Q: A phenylalanine sits among charged side chains and tyrosines on a largely helical face of a Desulfovibrio phosphohydrolase. How does this nanobody meet it?

Target: MKCTSRSDSSTAGTSRPLADLPRLPGLGRQANTVPGDEACFALWDKYDMLPNIRRHSLLVAHIATSLAARAADLGFGVNVDEVRAGGLLHDIAKTYCVRHGGSHAQVGAAWTVAETGNYAIAQGVMMHVWWPWPLPEGSSICALPFFVMYADKRVRHDACVSLEERYDDLLGRYGHSEAAREGIYAAFRQGKNIESALSAQLGWTLYEDSFDCGRLVP

Starting nanobody: EVQLVESGGGVVQPGRSLRLSCAASGFTLKHHLIHWVRQAPGKGLEWIGNIFFEDYTKYNPSLKSLVTISRDDSTNTLYLQMNSLRAEDTAIYYCARGIGSGRRLNFKYWGKGTLVTVSS

Backbone model:
Amino acid sequence: MKCTSRSDSSTAGTSRPLADLPRLPGLGRQANTVPGDEACFALWDKYDMLPNIRRHSLLVAHIATSLAARAADLGFGVNVDEVRAGGLLHDIAKTYCVRHGGSHAQVGAAWTVAETGNYAIAQGVMMHVWWPWPLPEGSSICALPFFVMYADKRVRHDACVSLEERYDDLLGRYGHSEAAREGIYAAFRQGKNIESALSAQLGWTLYEDSFDCGRLVP
Amino acid sequence: EVQLVESGGGVVQPGRSLRLSCAASGFTLKHHLIHWVRQAPGKGLEWIGNIFFEDYTKYNPSLKSLVTISRDDSTNTLYLQMNSLRAEDTAIYYCARGIGSGRRLNFKYWGKGTLVTVSS
Repeated sequence: MKCTSRSDSSTAGTSRPLADLPRLPGLGRQANTVPGDEACFALWDKYDMLPNIRRHSLLVAHIATSLAARAADLGFGVNVDEVRAGGLLHDIAKTYCVRHGGSHAQVGAAWTVAETGNYAIAQGVMMHVWWPWPLPEGSSICALPFFVMYADKRVRHDACVSLEERYDDLLGRYGHSEAAREGIYAAFRQGKNIESALSAQLGWTLYEDSFDCGRLVP
Repeated sequence: EVQLVESGGGVVQPGRSLRLSCAASGFTLKHHLIHWVRQAPGKGLEWIGNIFFEDYTKYNPSLKSLVTISRDDSTNTLYLQMNSLRAEDTAIYYCARGIGSGRRLNFKYWGKGTLVTVSS
């Protein structure tokens, strides 16, 4: 379900040009802390993340960091450390929500704000499952939410896979009705659109790349 | 119950074209990622390409200009069109379904294959 709240009433429009992505309210309290790997691992321990989710999150962070580093090398205004933290923390609430229900994206975003005060990372965590707005054009696609979301779609459990392989698995597991298949297809199309846009901006044929993930997970 | 049956192989002259078929039963092709794979004599398996819903296709870059994968949903049949055939295209051709465990060629369901021999 799309959020239709108008926090940006002056535009009234649904699309945002270039670097003006929707932002979470409350930015006046933003501490802007960027946790390093050790701090993120301590949070994994604090929130009792299961080992398979940790391995998954390491691969997601690896891919997202690789994309962010390339974007930074090309001169895009990307904080690589923030992107890495976003990858490491994107499923921070997954163990909790598997056990108790709820949206791991929403709970994870709340925990990320509580632990770091960093609303840019929290927005990436909140929106990593589905981006409910039109995708930004041009270099604005080279941003934390899309690096993390794309990386997450390229990792099935703890292995790097193509988007096609990822979504074929989801169809097999959850695609038993037309409505469920339509939702999975929509997410796949969004992933492919992000892949195409990132590939163009980064000068990198992403669908062919394994990101050397075999070396990172035994 | 899930079955994949390839057909259309045979002896063909170099430079000609050939279309292989893969008849699927026990599942609906269009809802799954389906692959073509080949194995030349004395060589390992070589991935040719795949097709997914809405005809999203990918190809092995070395074969991209020579092959086309398509699907007929009304007959639940997958096709591999091969053009400008060469002696090195001599192989057993398989269709396959499923996701390998980190290796693209470790699929769950395979057909028995169809032999293509490119020879004058």

A: Every structure and outcome here is a computed prediction, and none comes from an experiment. Numbering is sequential along each chain, with no antibody scheme, and every residue above 120 is the target's. That phenylalanine, Phe188, meets the binder's Phe52, Phe53 and Tyr56 in CDR2. CDR1 reaches Glu164, Glu165, Asp168, Arg181 and Tyr185, while CDR3 lies by Arg156 and Asp169.

Q: With that as the incumbent, the best design so far, what does H31Q/F52K/F53M/K58Y do?

A: It scores far below the incumbent. The swaps remove His31's hydrogen bond to target Tyr185 and two rings resting on Phe188, and no reliable binding pose emerges. Lost aromatic packing is a plausible cause, but the four swaps cannot be separated.

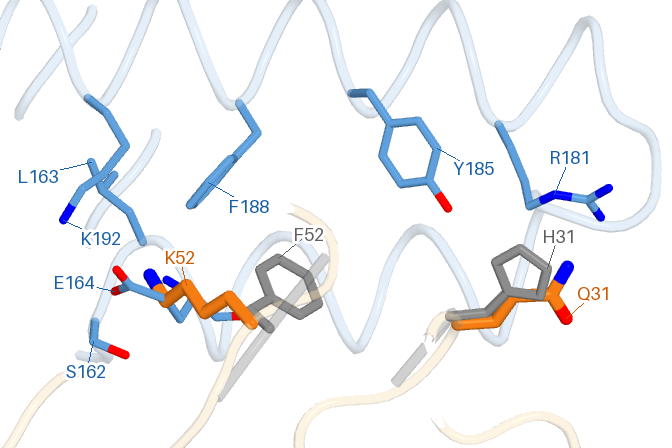
F52K and H31Q overlaid on the incumbent's pose, with old side chains gray, new ones orange, and target residues, including Glu164, Tyr185 and Phe188, blue. These views use one predicted model apiece and draw its polar contacts as dashes; a bond that most other predictions lack is treated as absent in the text.

Q: What about E54D in CDR2?

A: It is predicted to impair binding severely. The binder's Glu54 forms a salt bridge with target Arg189. Aspartate keeps the charge but is one carbon shorter, so reach may matter, though the variant's placement is too uncertain to confirm that.

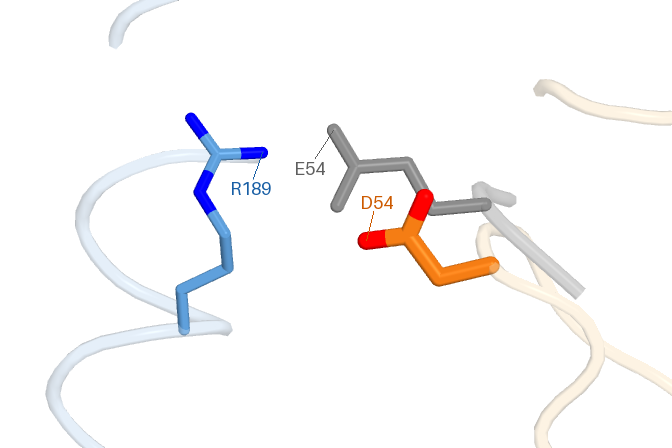
E54D beside target Arg189.

Q: And H32N in CDR1?

A: This design scores above the incumbent and replaces it. Histidine and asparagine both only graze target Asp168, so the contacts leave the gain unexplained.

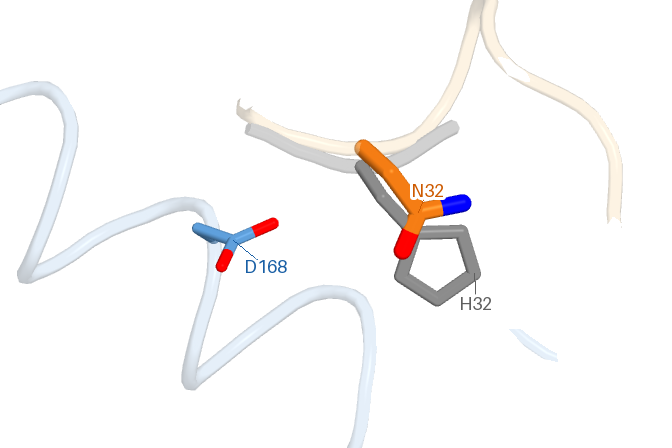
H32N beside target Asp168.

Q: How does F52N fare?

A: Predicted binding is greatly impaired. Phe52 nestles among target Glu164, Tyr167, Asp168, Leu171 and Phe188. A small polar amide probably cannot fill that space, and the design finds no dependable pose.

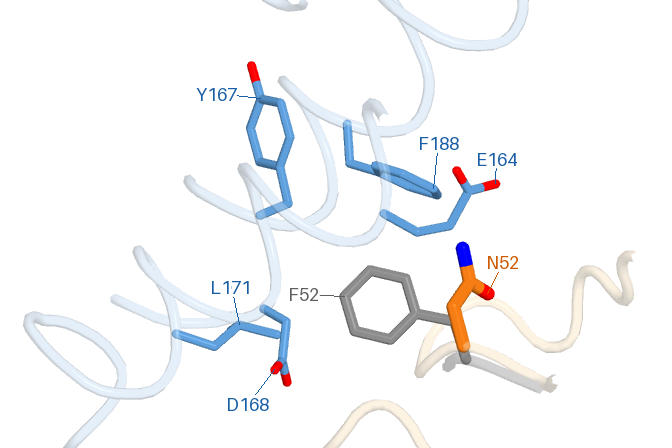
F52N overlaid on the incumbent's pose, with target Tyr167, Leu171 and Phe188.

Q: What happens with H31E/E54V/K58F/R103K?

A: It scores far below the incumbent, with no settled pose. Arg103 has no lasting contact to lose, but the other swaps replace side chains bonded to target Tyr185, Arg189 and the Tyr207 backbone. Losing the Glu54 salt bridge would fit the E54D result, although any of the swaps could contribute.

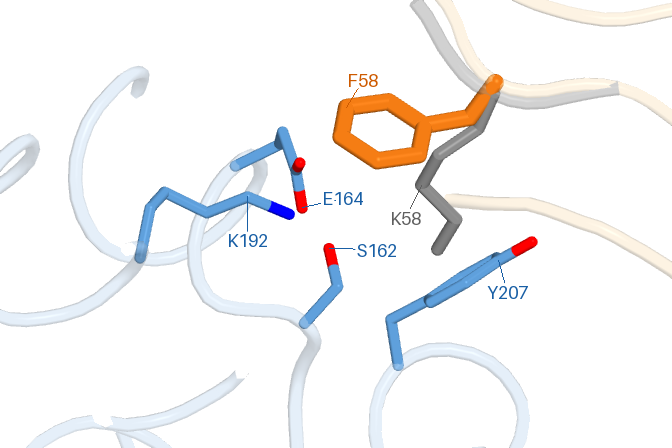
K58F overlaid on the incumbent's pose, near target Glu164, Lys192 and Tyr207.

Q: And G102R in CDR3?

A: It is predicted to improve binding, and joins H32N in the incumbent. Gly102 brushes target Glu165, while the arginine has no consistent partner. Its neighbours, however, now engage Glu165: Ile99 through packing, Gly100 through a backbone hydrogen bond and Arg104 through a salt bridge. The benefit may come from repositioning the loop.

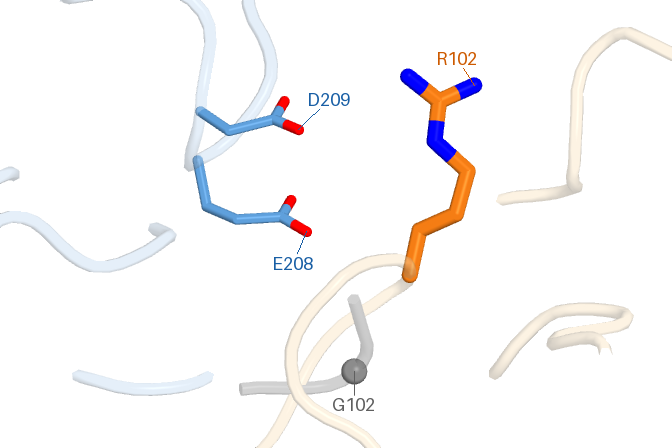
G102R, with the old binder overlaid on the new pose, near target Glu208 and Asp209.

Q: What does K58Y do alone?

A: It scores about level with the incumbent, which stays. Tyrosine trades this CDR2 lysine's salt bridge to target Glu164 for broader packing and a hydrogen bond to Lys192. His31 and Phe53 add packing too, but CDR3 loses its new Glu165 contacts, so gains and losses may cancel.

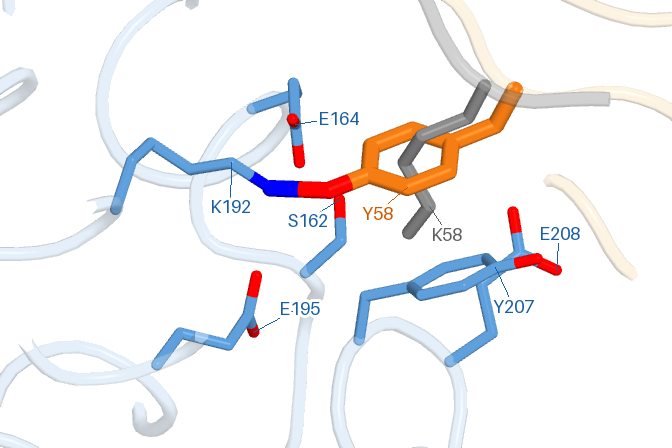
K58Y among target Glu164, Lys192 and Tyr207.

Q: And H31Q alone?

A: Predicted binding is essentially unchanged, and the swap is not kept. Histidine leans on target Arg181 and hydrogen-bonds to Tyr185, whereas glutamine merely skims them. Either those contacts matter little, or gains elsewhere, such as a salt bridge from Arg102 to target Asp209, compensate.

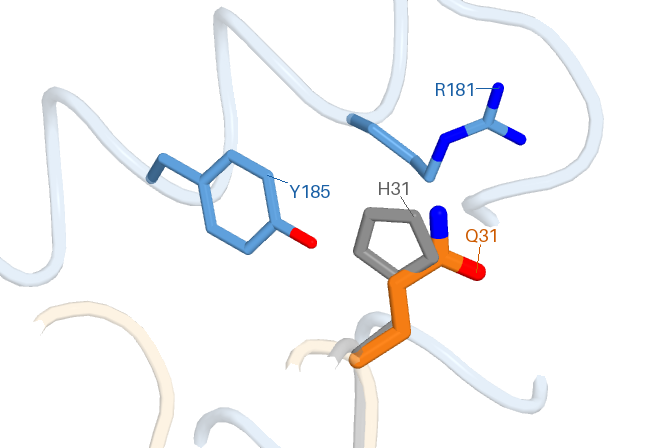
H31Q beside target Arg181 and Tyr185.

Q: How about L33Y in CDR1?

A: That design scores far below the incumbent. Leu33 fits against target Glu164, Glu165 and Asp168, with a backbone hydrogen bond to Asp168. The tyrosine variant cannot be placed reliably, perhaps because the ring is too bulky for such a close approach.

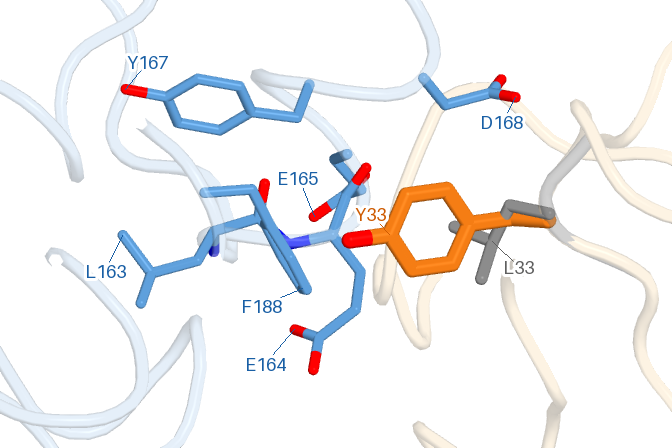
L33Y overlaid on the incumbent's pose, against target Glu164, Glu165 and Asp168.

Q: What comes of S101G in CDR3?

A: Predicted binding improves, making this the incumbent. Residue 101 has only glancing contact either way, but neighbouring Arg102 now rests on target Tyr207 and forms a salt bridge with Asp209. Glycine's flexibility may allow that, and the gain comes despite Lys58 nearing the target's similarly charged Lys192.

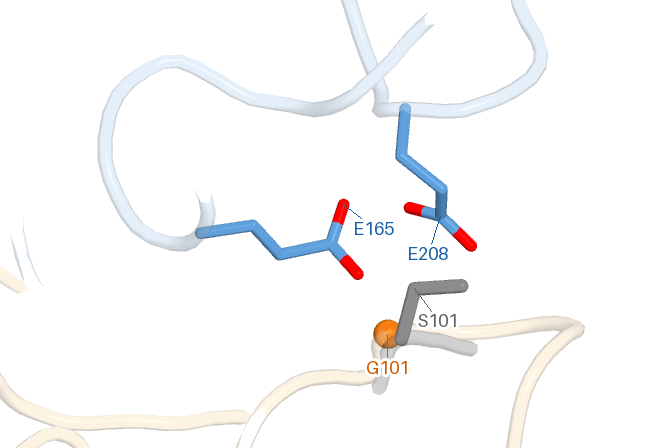
S101G near target Glu165 and Glu208.

Q: And G98H in the same loop?

A: It is predicted to impair binding sharply. Gly98 lies just within reach of target Asp168, and the histidine design has no clear pose. A ring there may crowd the helix or distort the loop.

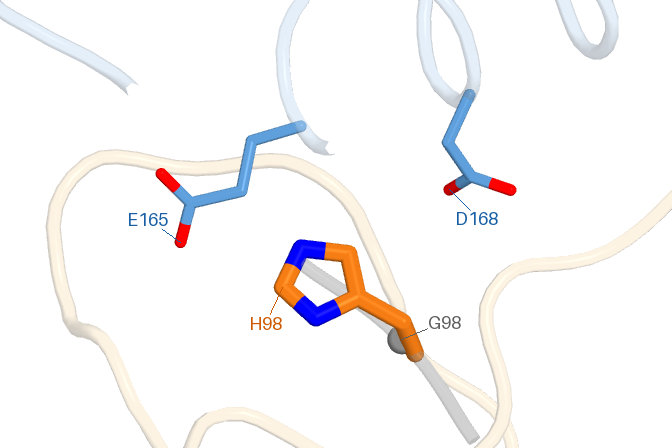
G98H near target Glu165 and Asp168.

Q: What does F52N do on the present incumbent?

A: Again it scores far below. Phe52 still occupies the same site by target Tyr167, Leu171 and Phe188, and asparagine again leaves the pose uncertain. The CDR3 changes apparently cannot make up for that ring.

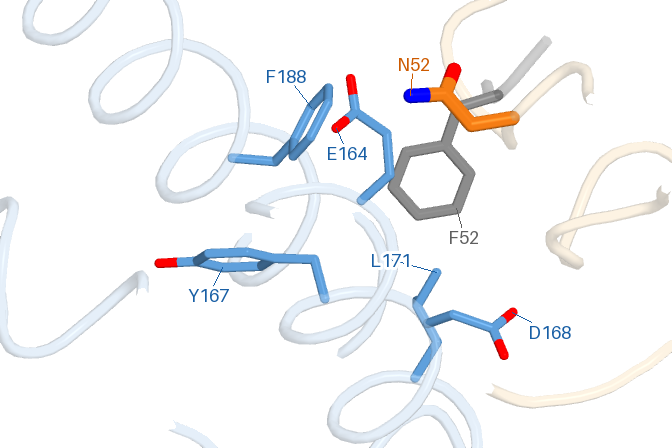
F52N with target Tyr167, Leu171 and Phe188.

Q: How does T28P/H31R/K58S/I99P compare?

A: It scores above the incumbent, and all four swaps carry forward. Neither proline holds a steady contact. Arg31 loses the Tyr185 hydrogen bond and lies against target Arg181 despite their like charges. Ser58 stays on Tyr207, giving up lysine's salt bridges to Glu164 and Glu195 but also its likely repulsion from Lys192. In the framework, Pro61 shifts from target Tyr207 to Glu208, and Lys64 gains a salt bridge to Glu208. Arg102 takes over from Gly100 in making a backbone hydrogen bond to Glu165. This rearrangement may explain the gain, but no single swap can take the credit.

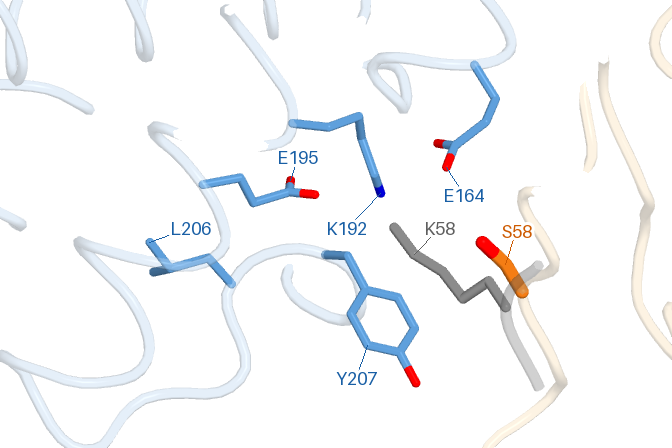
K58S among target Glu164, Lys192, Glu195 and Tyr207.

Q: What about F53N in CDR2?

A: Predicted binding is heavily impaired. Phe53 spans target Tyr185 and Phe188, while asparagine reaches only Tyr185. Ser58 also leaves Tyr207, and Lys64 loses its salt bridge, suggesting that the ring helps seat the wider interface.

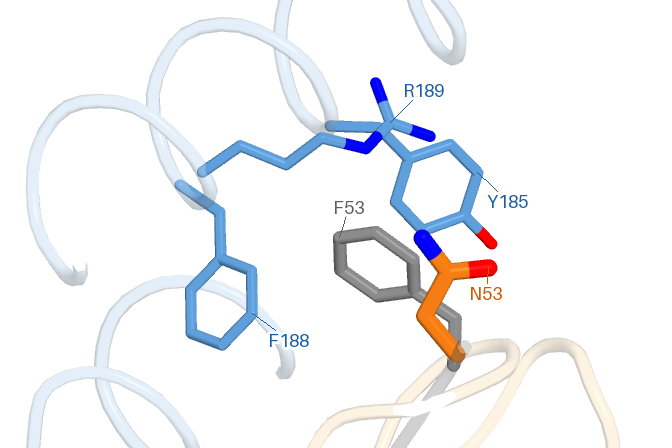
F53N beside target Tyr185, Phe188 and Arg189.

Q: And R31V/F52V/Y56I/R103Q?

A: This scores far below the incumbent and yields no trustworthy pose. It replaces two rings on target Phe188, along with arginines touching Arg181 and Ser210. Losing Phe52 is a likely contributor given F52N, but the effect of valine there is not isolated.

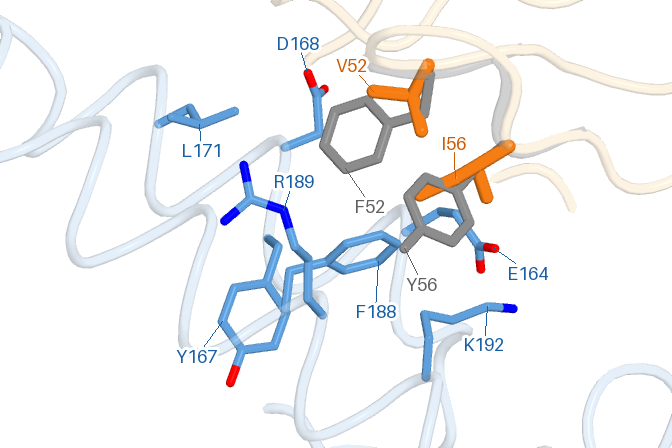
F52V and Y56I overlaid on the incumbent's pose, with target Tyr167, Phe188 and Lys192.

Q: What does P28T/R31H/N32H/S58R do?

A: It is predicted to impair binding greatly. His31 regains its hydrogen bond to target Tyr185, and Arg58 forms a salt bridge with Glu164. However, positive charge returns beside Lys192, the framework contacts with Glu208 disappear, and the earlier favorable H32N is undone. Any of these may contribute to the drop.

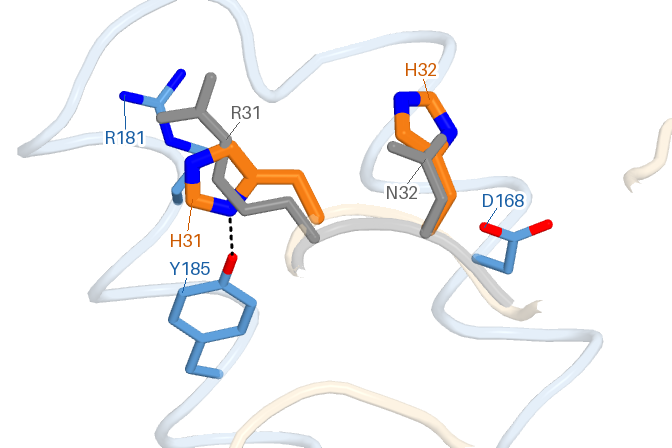
R31H and N32H near target Asp168, Arg181 and Tyr185.

Q: Which design is best overall?

A: The one carrying T28P/H31R/H32N/K58S/I99P/S101G/G102R, which scores far above the start and has a confidently predicted interface.

Its sequence: EVQLVESGGGVVQPGRSLRLSCAASGFPLKRNLIHWVRQAPGKGLEWIGNIFFEDYTSYNPSLKSLVTISRDDSTNTLYLQMNSLRAEDTAIYYCARGPGGRRRLNFKYWGKGTLVTVSS

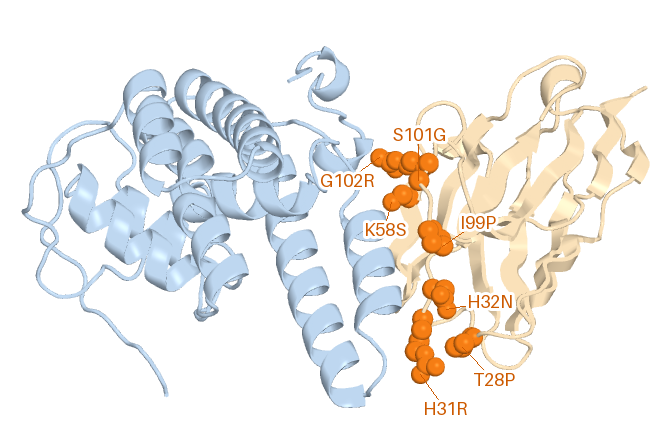
The final complex, with the target pale blue, the binder pale orange and side chains that differ from the start as orange spheres.

Q: So what does this target want from a binder?

A: The predictions favor an aromatic cluster around target Phe188, with phenylalanines at binder positions 52 and 53. Tyr56 completes it, though it is never swapped alone. They also favor leucine at 33 against the acidic helix, glutamate at 54 reaching target Arg189, and glycine at 98.

Around that core, they favor Asn32, Gly101 and Arg102, apparently through indirect effects, and a design whose framework meets target Glu208. Positions 31 and 58 accept some variety, and extra contacts there need not improve predicted binding. The swaps to avoid are small polar replacements at 52 or 53, a shorter acid at 54, and bulky rings at 33 or 98.